# Mutational analysis of a nanobody against the class H tetracycline repressor

## The starting design and its pose

The starting design was a 116-residue nanobody set against a helical stretch and a neighboring loop of tetracycline repressor protein class H from Actinomycetaceae. All structures were computed models, and all binding outcomes were predicted from them rather than measured.

Target sequence: MNTVLTGRRAGLSRELIVKQAVQLSAISGVEGWSVRDIARELGVVPSVIYHYFPNKEAICDAVVDRVCVGIEVPDPDLEWKAWFRAMAHNLRPALLAYPGITDRFARGKFNEQFLPMIDGAWVKLQELSLHYPERFETN

Starting nanobody: QVQLVESGGGLVRTGGSLRLSCAASGSITRSMLFKWYRQAPGLQREWIATIFYSGIVYYASSVEGRFTGSRENEETVYLYLNNLEPEDTAVYYCEVVNYLTKESYWGQGTQVTVSS

Co-folded model of the target and the binder:
């Protein structure tokens, strides 16, 4: 008889699946595992995972959301150098611990939680443009 | 303290358009952003759009291309609802979130009803 077919019914959830994917991501990177790898670690078949998530990409998004929770966007009143330094400092632990986050950013894959960061950076760049207009560049 | 008043809702036929507005009273700072939500009877509240201090707008996929958000000034944002369908019937809410302090302020909502 095999208990594998019944899996971990009592403990399975979106949270448990994401927790397992986070563990794999720390080793192999955010995109370096398969849905089958998660299913194997949880003792279920892959179809059970797809009940909770439509595809691997959705799980990757959830992993990034979880490992980046609580990353603060700096005070927009900071001077631009201080602002970017603080933002980089706040991001660095997650980027180092979970390879693949920066690759997702480079492909334009930003979760909703990063929108304040993107907006803050845009505001700082516009402040530089207004403070140092192109007309000033010839001198 | 921030208080929000939504307006512009009403009854409209399928295919029609409405402009919703959200007016804030109080001091809006650069760390505050406006969000639009809607809630149909018996359903969970659904995020629609976020309008940042910069004026950049991000949309939920369910409304992208039909709804347009904009910022008139620091205290007022709009949501233009185009090509409305009966499933767009809901109470539409405005939220202001300060991402530094985590404080959140809500309006009381404005009803949008789309008839066949």
């Amino acid at each position: 008889m095999n208990t594998v077919l019944t899996g971990r019914r009592a403990g399975l959830s979106r949270e448990l699946i994401v927790k397992q994917a986070v563990q794999l991501s720390a080793i192999s990177g955010v995109e370096g595992w398969s849905v089958r790898d998660i299913a194997r670690e949880l003792g279920v078949v892959p179809s059970v995972i797809y009940h909770y998530f439509p595809n691997k990409e959705a799980i990757c998004d959830a992993v990034v959301d979880r490992v980046c929770v609580g990353i603060e966007v700096p005070d927009p009143d900071l001077e631009w150098k201080a602002w970017f330094r603080a933002m980089a400092h706040n991001l660095r632990p997650a980027l180092l611990a979970y390879p693949g986050i920066t690759d997702r950013f480079a492909r334009g894959k930003f979760n909703e939680q990063f929108l304040p960061m993107i907006d803050g950076a845009w505001v700082k760049l516009q402040e530089l443009s207004l403070h140092y207009p192109e007309r000033f560049e010839t001198n | 303290q921030v208080q929000l008043v939504e307006s512009g809702g009403g009854l409209v036929r399928t295919g029609g358009s409405l402009r919703l507005s959200c007016a804030a009273s109080g001091s809006i700072t650069r760390s505050m952003l406006f969000k639009w939500y809607r809630q149909a009877p018996g359903l969970q509240r659904e995020w629609i759009a976020t309008i940042f201090y910069s004026g950049i707008v991000y949309y939920a996929s369910s409304v992208e291309g039909r709804f347009t958000g904009s910022r008139e000034n620091e205290e007022t944002v709009y949501l233009y609802l185009n090509n409305l369908e009966p499933e767009d019937t809901a109470v539409y809410y405005c939220e202001v979130v300060n991402y530094l302090t985590k404080e959140s302020y809500w309006g009381q909502g404005t009803q949008v009803t789309v008839s066949s």

Residues were numbered sequentially along each chain, not by an antibody scheme. The nanobody's CDR2 faced the helix: F52 lay against target L115, P116 and D119, S54 hydrogen-bonded to target D119, and I56 and Y58 met target W122 and L115, respectively. Framework W47 touched target E112.

In CDR1, R30 and S31 rested on target loop residue P76, and R30 formed salt bridges with target D77 and E127. In CDR3, Y99 spanned target V73 and P116, while L100 covered target D75 and P76. Each round mutated the best design so far, termed the reference, and was judged against it.

## CDR2 and the target helix

Round 1 introduced I56M where the isoleucine touched target W122. The calculation favored the mutation, and it entered the reference. Methionine kept the same partner, so its flexible chain may simply have fitted the indole ring more comfortably.

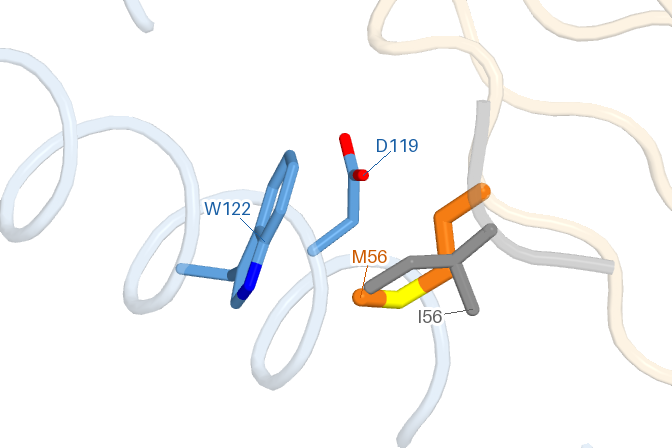
I56M beside target D119 and W122, with the old side chain gray, the new one orange and target residues blue. Here and below, any dashes link polar atoms that lie close in one sampled model; the description keeps to bonds found in a majority of the models.

Round 2 combined L33F/F52I/Y58L. L33 had grazed target P116, F52 had covered target L115, P116 and D119, and Y58 had leaned on target L115. The variant was disfavored. It yielded no reliable pose, and the loss could not be assigned to one mutation.

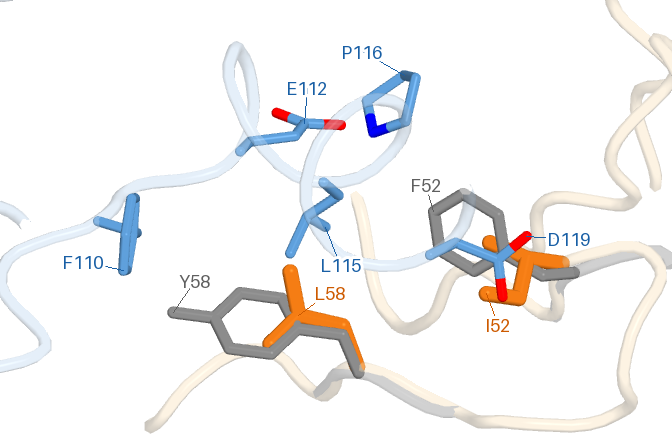
F52I and Y58L, laid onto the reference pose, near target E112, L115, P116 and D119.

In round 3, S54N/Y58L/L100F altered the serine contacting target D119 and W122, the tyrosine on target L115 and the leucine over target D75 and P76. The calculation showed no clear preference, so the reference stood. The nanobody sat differently, with N54 making a backbone hydrogen bond to target Q126, L58 meeting target I118 and F100 touching target P76. These contacts perhaps offset those lost.

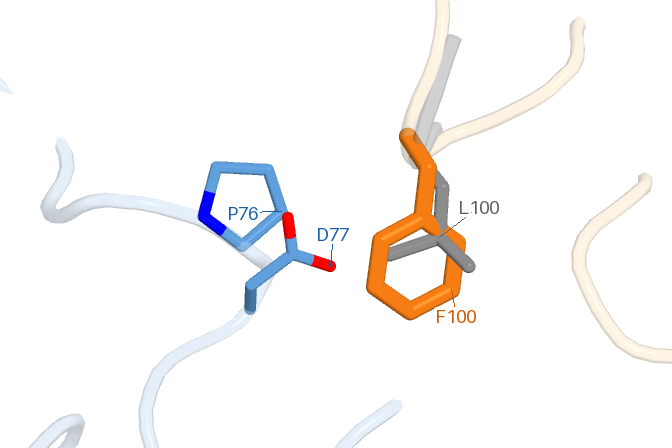
L100F near target P76 and D77, with the old binder laid onto the new pose.

## CDR1 and the acidic pair

Round 4 tested R30A/Y58F/Y99L, replacing the arginine that bridged target D77 and E127, the tyrosine on target L115 and the tyrosine between target V73 and P116. This combination was strongly disfavored, and the nanobody could not be placed with confidence. Losing the salt bridges was a plausible cause, as was losing the ring of Y99.

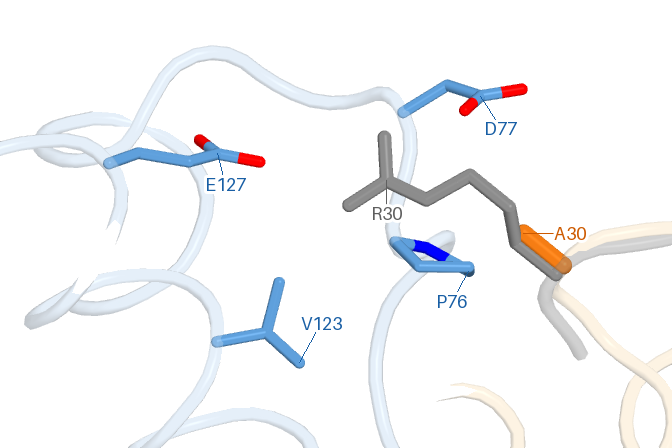
R30A, laid onto the reference pose, with target P76, D77, V123 and E127.

R30S/M56L/L100V, in round 5, changed the same arginine along with the residues lying on target W122 and on target D75 and P76. The calculation strongly disfavored it and gave no dependable complex. Both variants lacking R30 thus fared poorly, suggesting that the acidic pair needed a positive partner, although neither isolated that change.

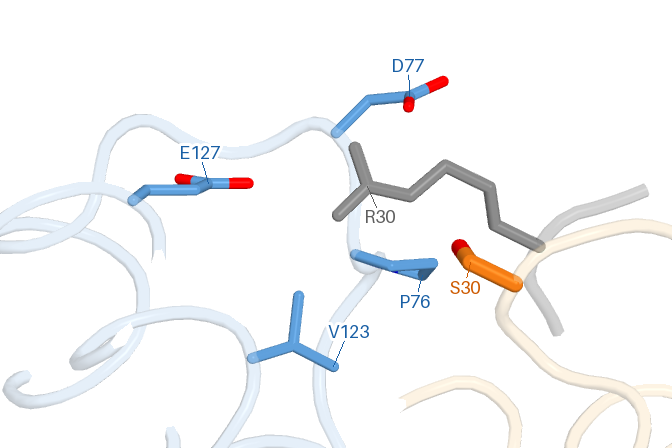
R30S with target P76, D77, V123 and E127.

## Contacts across the helix and loop

Round 6 examined Y58V alone, at the contact with target L115. The predicted outcome was essentially unchanged, and the mutation was not kept. Valine still reached target L115, S54 gained a backbone hydrogen bond to target D119, and M56 shifted from target W122 to D119. Binder K35 and W47 lost their contacts with target E112, so gains and losses may have balanced.

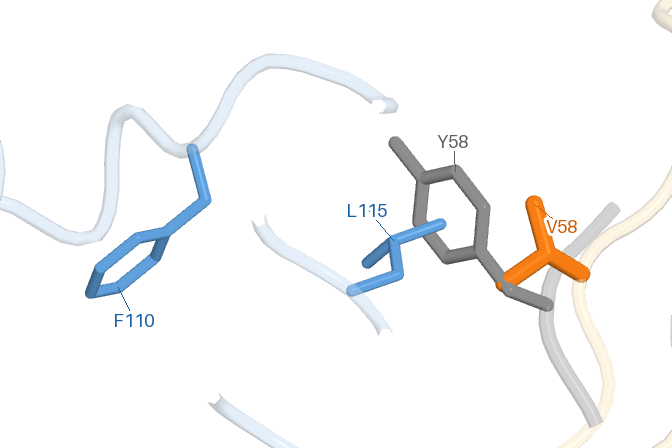
Y58V beside target F110 and L115.

Round 7 applied Y99N to the tyrosine spanning target V73 and P116. It was heavily disfavored, leaving no credible pose. A short, polar amide probably could not replace a broad ring against these two nonpolar side chains.

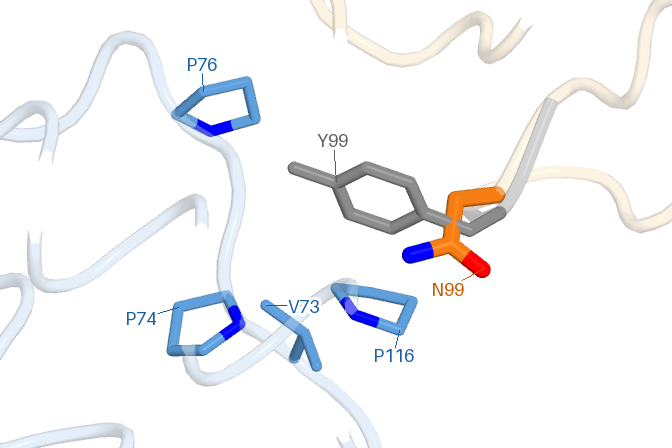
Y99N, laid onto the reference pose, among target V73, P74, P76 and P116.

In round 8, Y58S/Y99T/L100F changed the respective partners of target L115, of V73 and P116, and of D75 and P76. The calculation disfavored the set, and its placement was uncertain. Y99T was a reasonable suspect given round 7, but its effect was not separable.

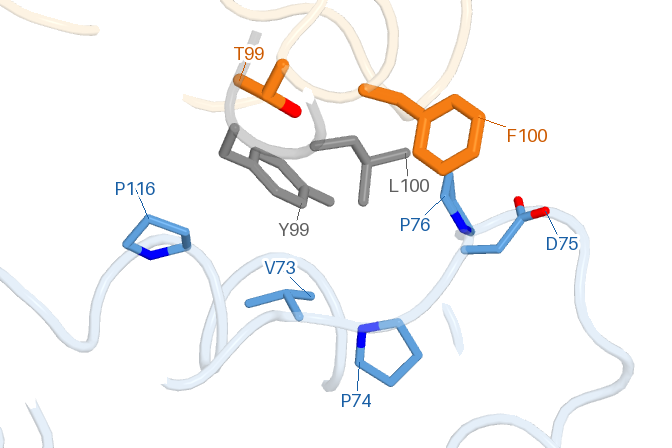
L100F and Y99T with target V73, D75, P76 and P116.

Round 9 brought K35E/F52L/L100I. K35 had formed a salt bridge with target E112, F52 had lain over target L115, P116 and D119, and L100 had met target D75 and P76. The variant was strongly disfavored, with no trustworthy pose. Repulsion between the new glutamate and target E112 may have contributed, alongside altered packing at the other positions.

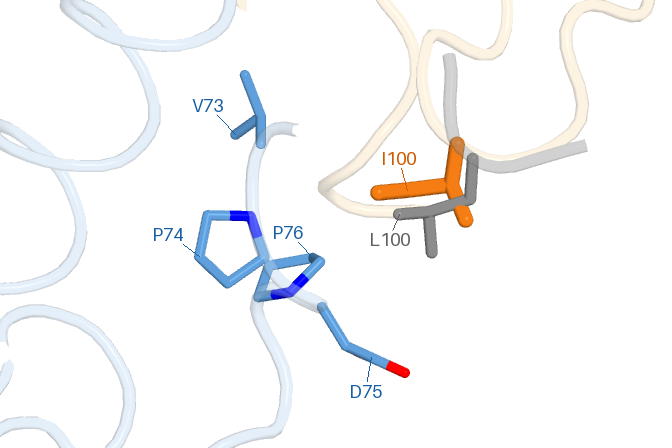
L100I beside target V73, P74, D75 and P76.

Round 10 enlarged the ring on target L115, P116 and D119 through F52W. The calculation disfavored this by a wide margin. No convincing complex emerged, possibly because the indole was too bulky for the space against the helix.

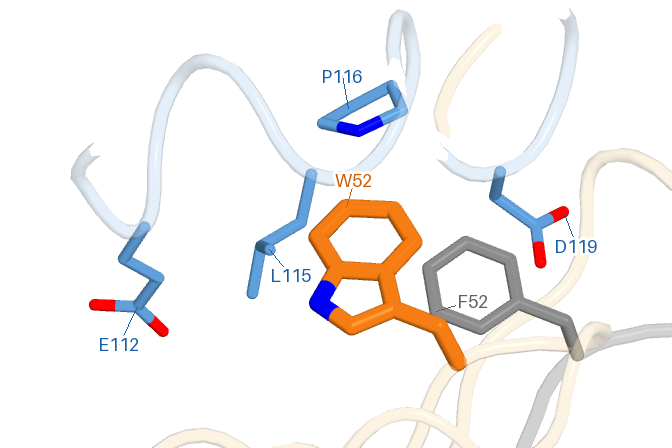
F52W with target E112, L115, P116 and D119.

Y99W followed in round 11, again between target V73 and P116. It was strongly disfavored and produced no reliable arrangement. Aromatic character alone therefore seemed insufficient, and the site probably depended on tyrosine's particular size or hydroxyl group.

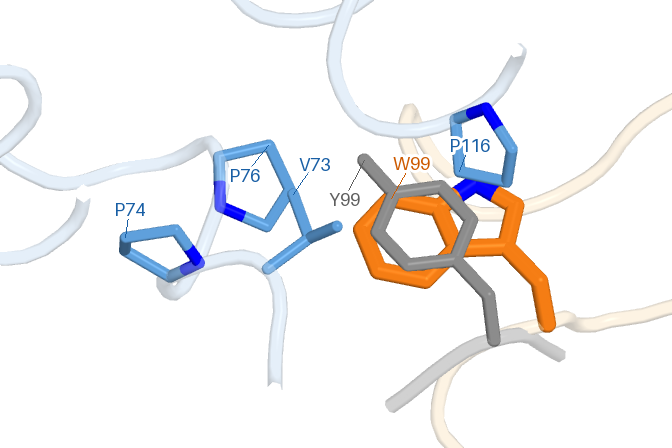
Y99W among target V73, P74, P76 and P116.

Round 12 joined T50P/S54K/L100N. T50 had only brushed target E112 and L115, S54 had hydrogen-bonded to target D119 and touched target W122, and L100 had rested on target D75 and P76. The calculation heavily disfavored the variant, whose pose remained unresolved. Proline may have distorted the strand, lysine may have been too long despite its complementary charge, or asparagine may have weakened nonpolar packing.

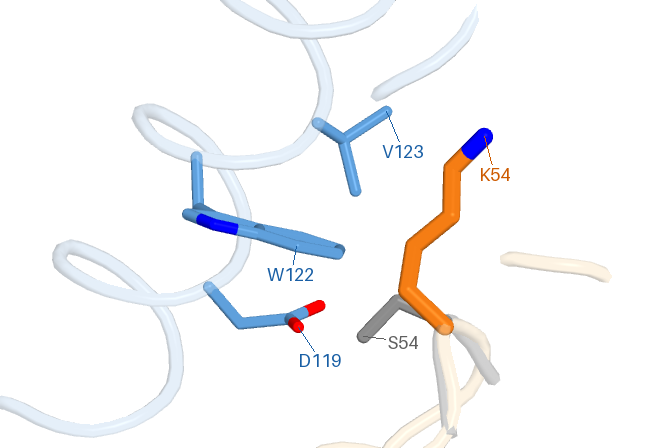
S54K, laid onto the reference pose, near target D119, W122 and V123.

## The surface facing target L115 and P116

Round 13 placed L33P in a reference that still carried only I56M, replacing a leucine in marginal contact with target P116. The mutation was strongly favored and carried forward. Proline made no persistent target contact, although binder W47 gained one with target L115. The contacts hardly explained so large a gain, which may have reflected a change in CDR1 conformation.

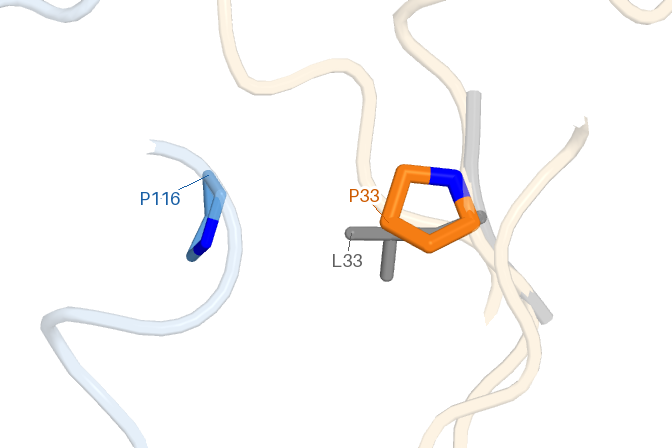
L33P near target P116.

Round 14 tried Y58M at the contact with target L115. The calculation strongly disfavored it, and no dependable pose was found. Since valine had been tolerated, ring loss alone was an unlikely explanation; methionine's shape or the presence of binder P33 may have mattered.

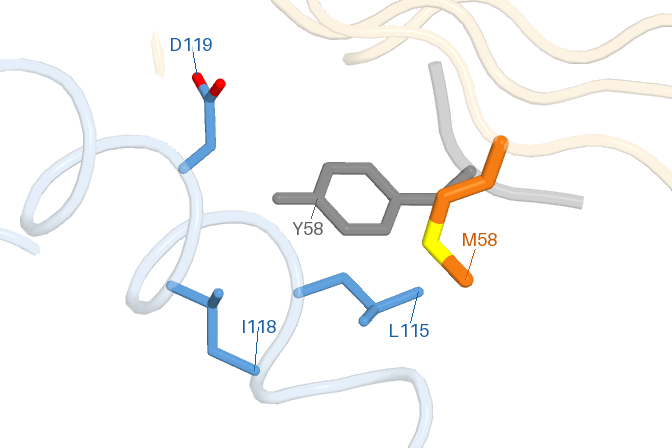
Y58M beside target L115, I118 and D119.

Round 15 combined P33L/F52A/Y58V, reverting the proline, which had no steady partner, and shrinking the ring over target L115, P116 and D119 and the ring on target L115. The variant was favored and became the reference. L33 again grazed target P116, A52 touched target L115 and D119, and V58 met target E112 and L115. Binder W47 lost target L115, but binder T50 now lay against that residue and E112, hydrogen-bonding to the latter. Smaller side chains may have let CDR2 approach the helix more closely, though no single mutation could be credited.

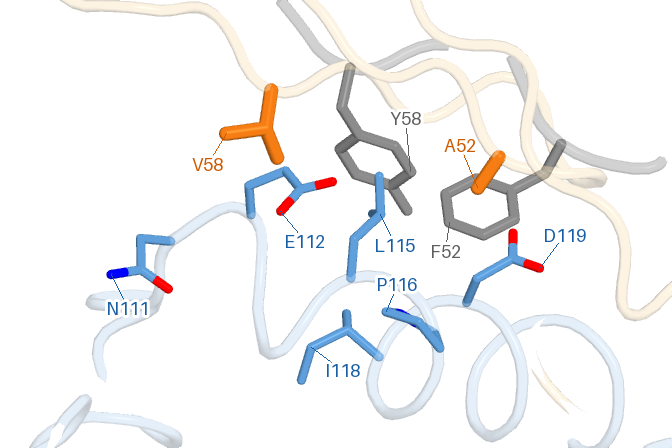
F52A and Y58V with target E112, L115, P116, I118 and D119.

## The interface as a whole

The best design came from round 15 and differed from the start by F52A/I56M/Y58V. The calculation strongly favored it over the starting nanobody and modeled its interface with confidence.

Final nanobody: QVQLVESGGGLVRTGGSLRLSCAASGSITRSMLFKWYRQAPGLQREWIATIAYSGMVVYASSVEGRFTGSRENEETVYLYLNNLEPEDTAVYYCEVVNYLTKESYWGQGTQVTVSS

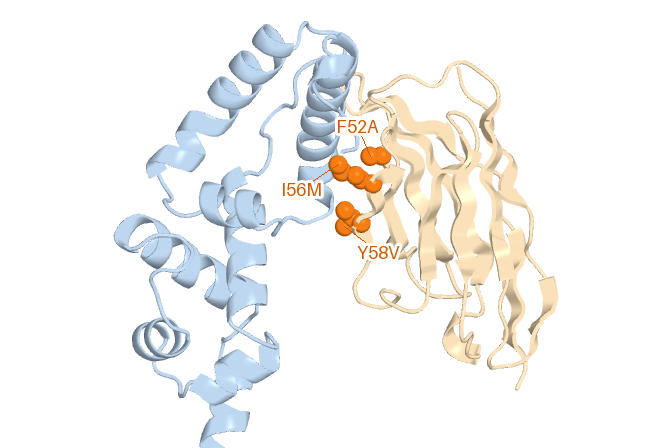
The final complex, with the target pale blue, the binder pale orange and side chains differing from the start as orange spheres.

The predictions favored a binder that covered the target's nonpolar patch and met the surrounding acids with positive charge. Binder R30 paired with target D77 and E127, binder K35 with target E112, and binder K102 with target E72. Against target V73 and P116, tyrosine was preferred at binder position 99, with L100 alongside on the target loop. Along the helix, the preferred binder had small hydrogen-bonding residues at 50 and 54, methionine at 56, and compact alanine and valine together at 52 and 58.

The predictions argued against tryptophan at binder position 52, asparagine or tryptophan at 99, and methionine at 58, at least alongside P33. Proline at 33 was favored with F52 and Y58 present but was not tested with their smaller replacements. Removing R30, reversing the charge of K35 and placing proline at 50 also appeared best avoided, although that evidence came only from combined mutations.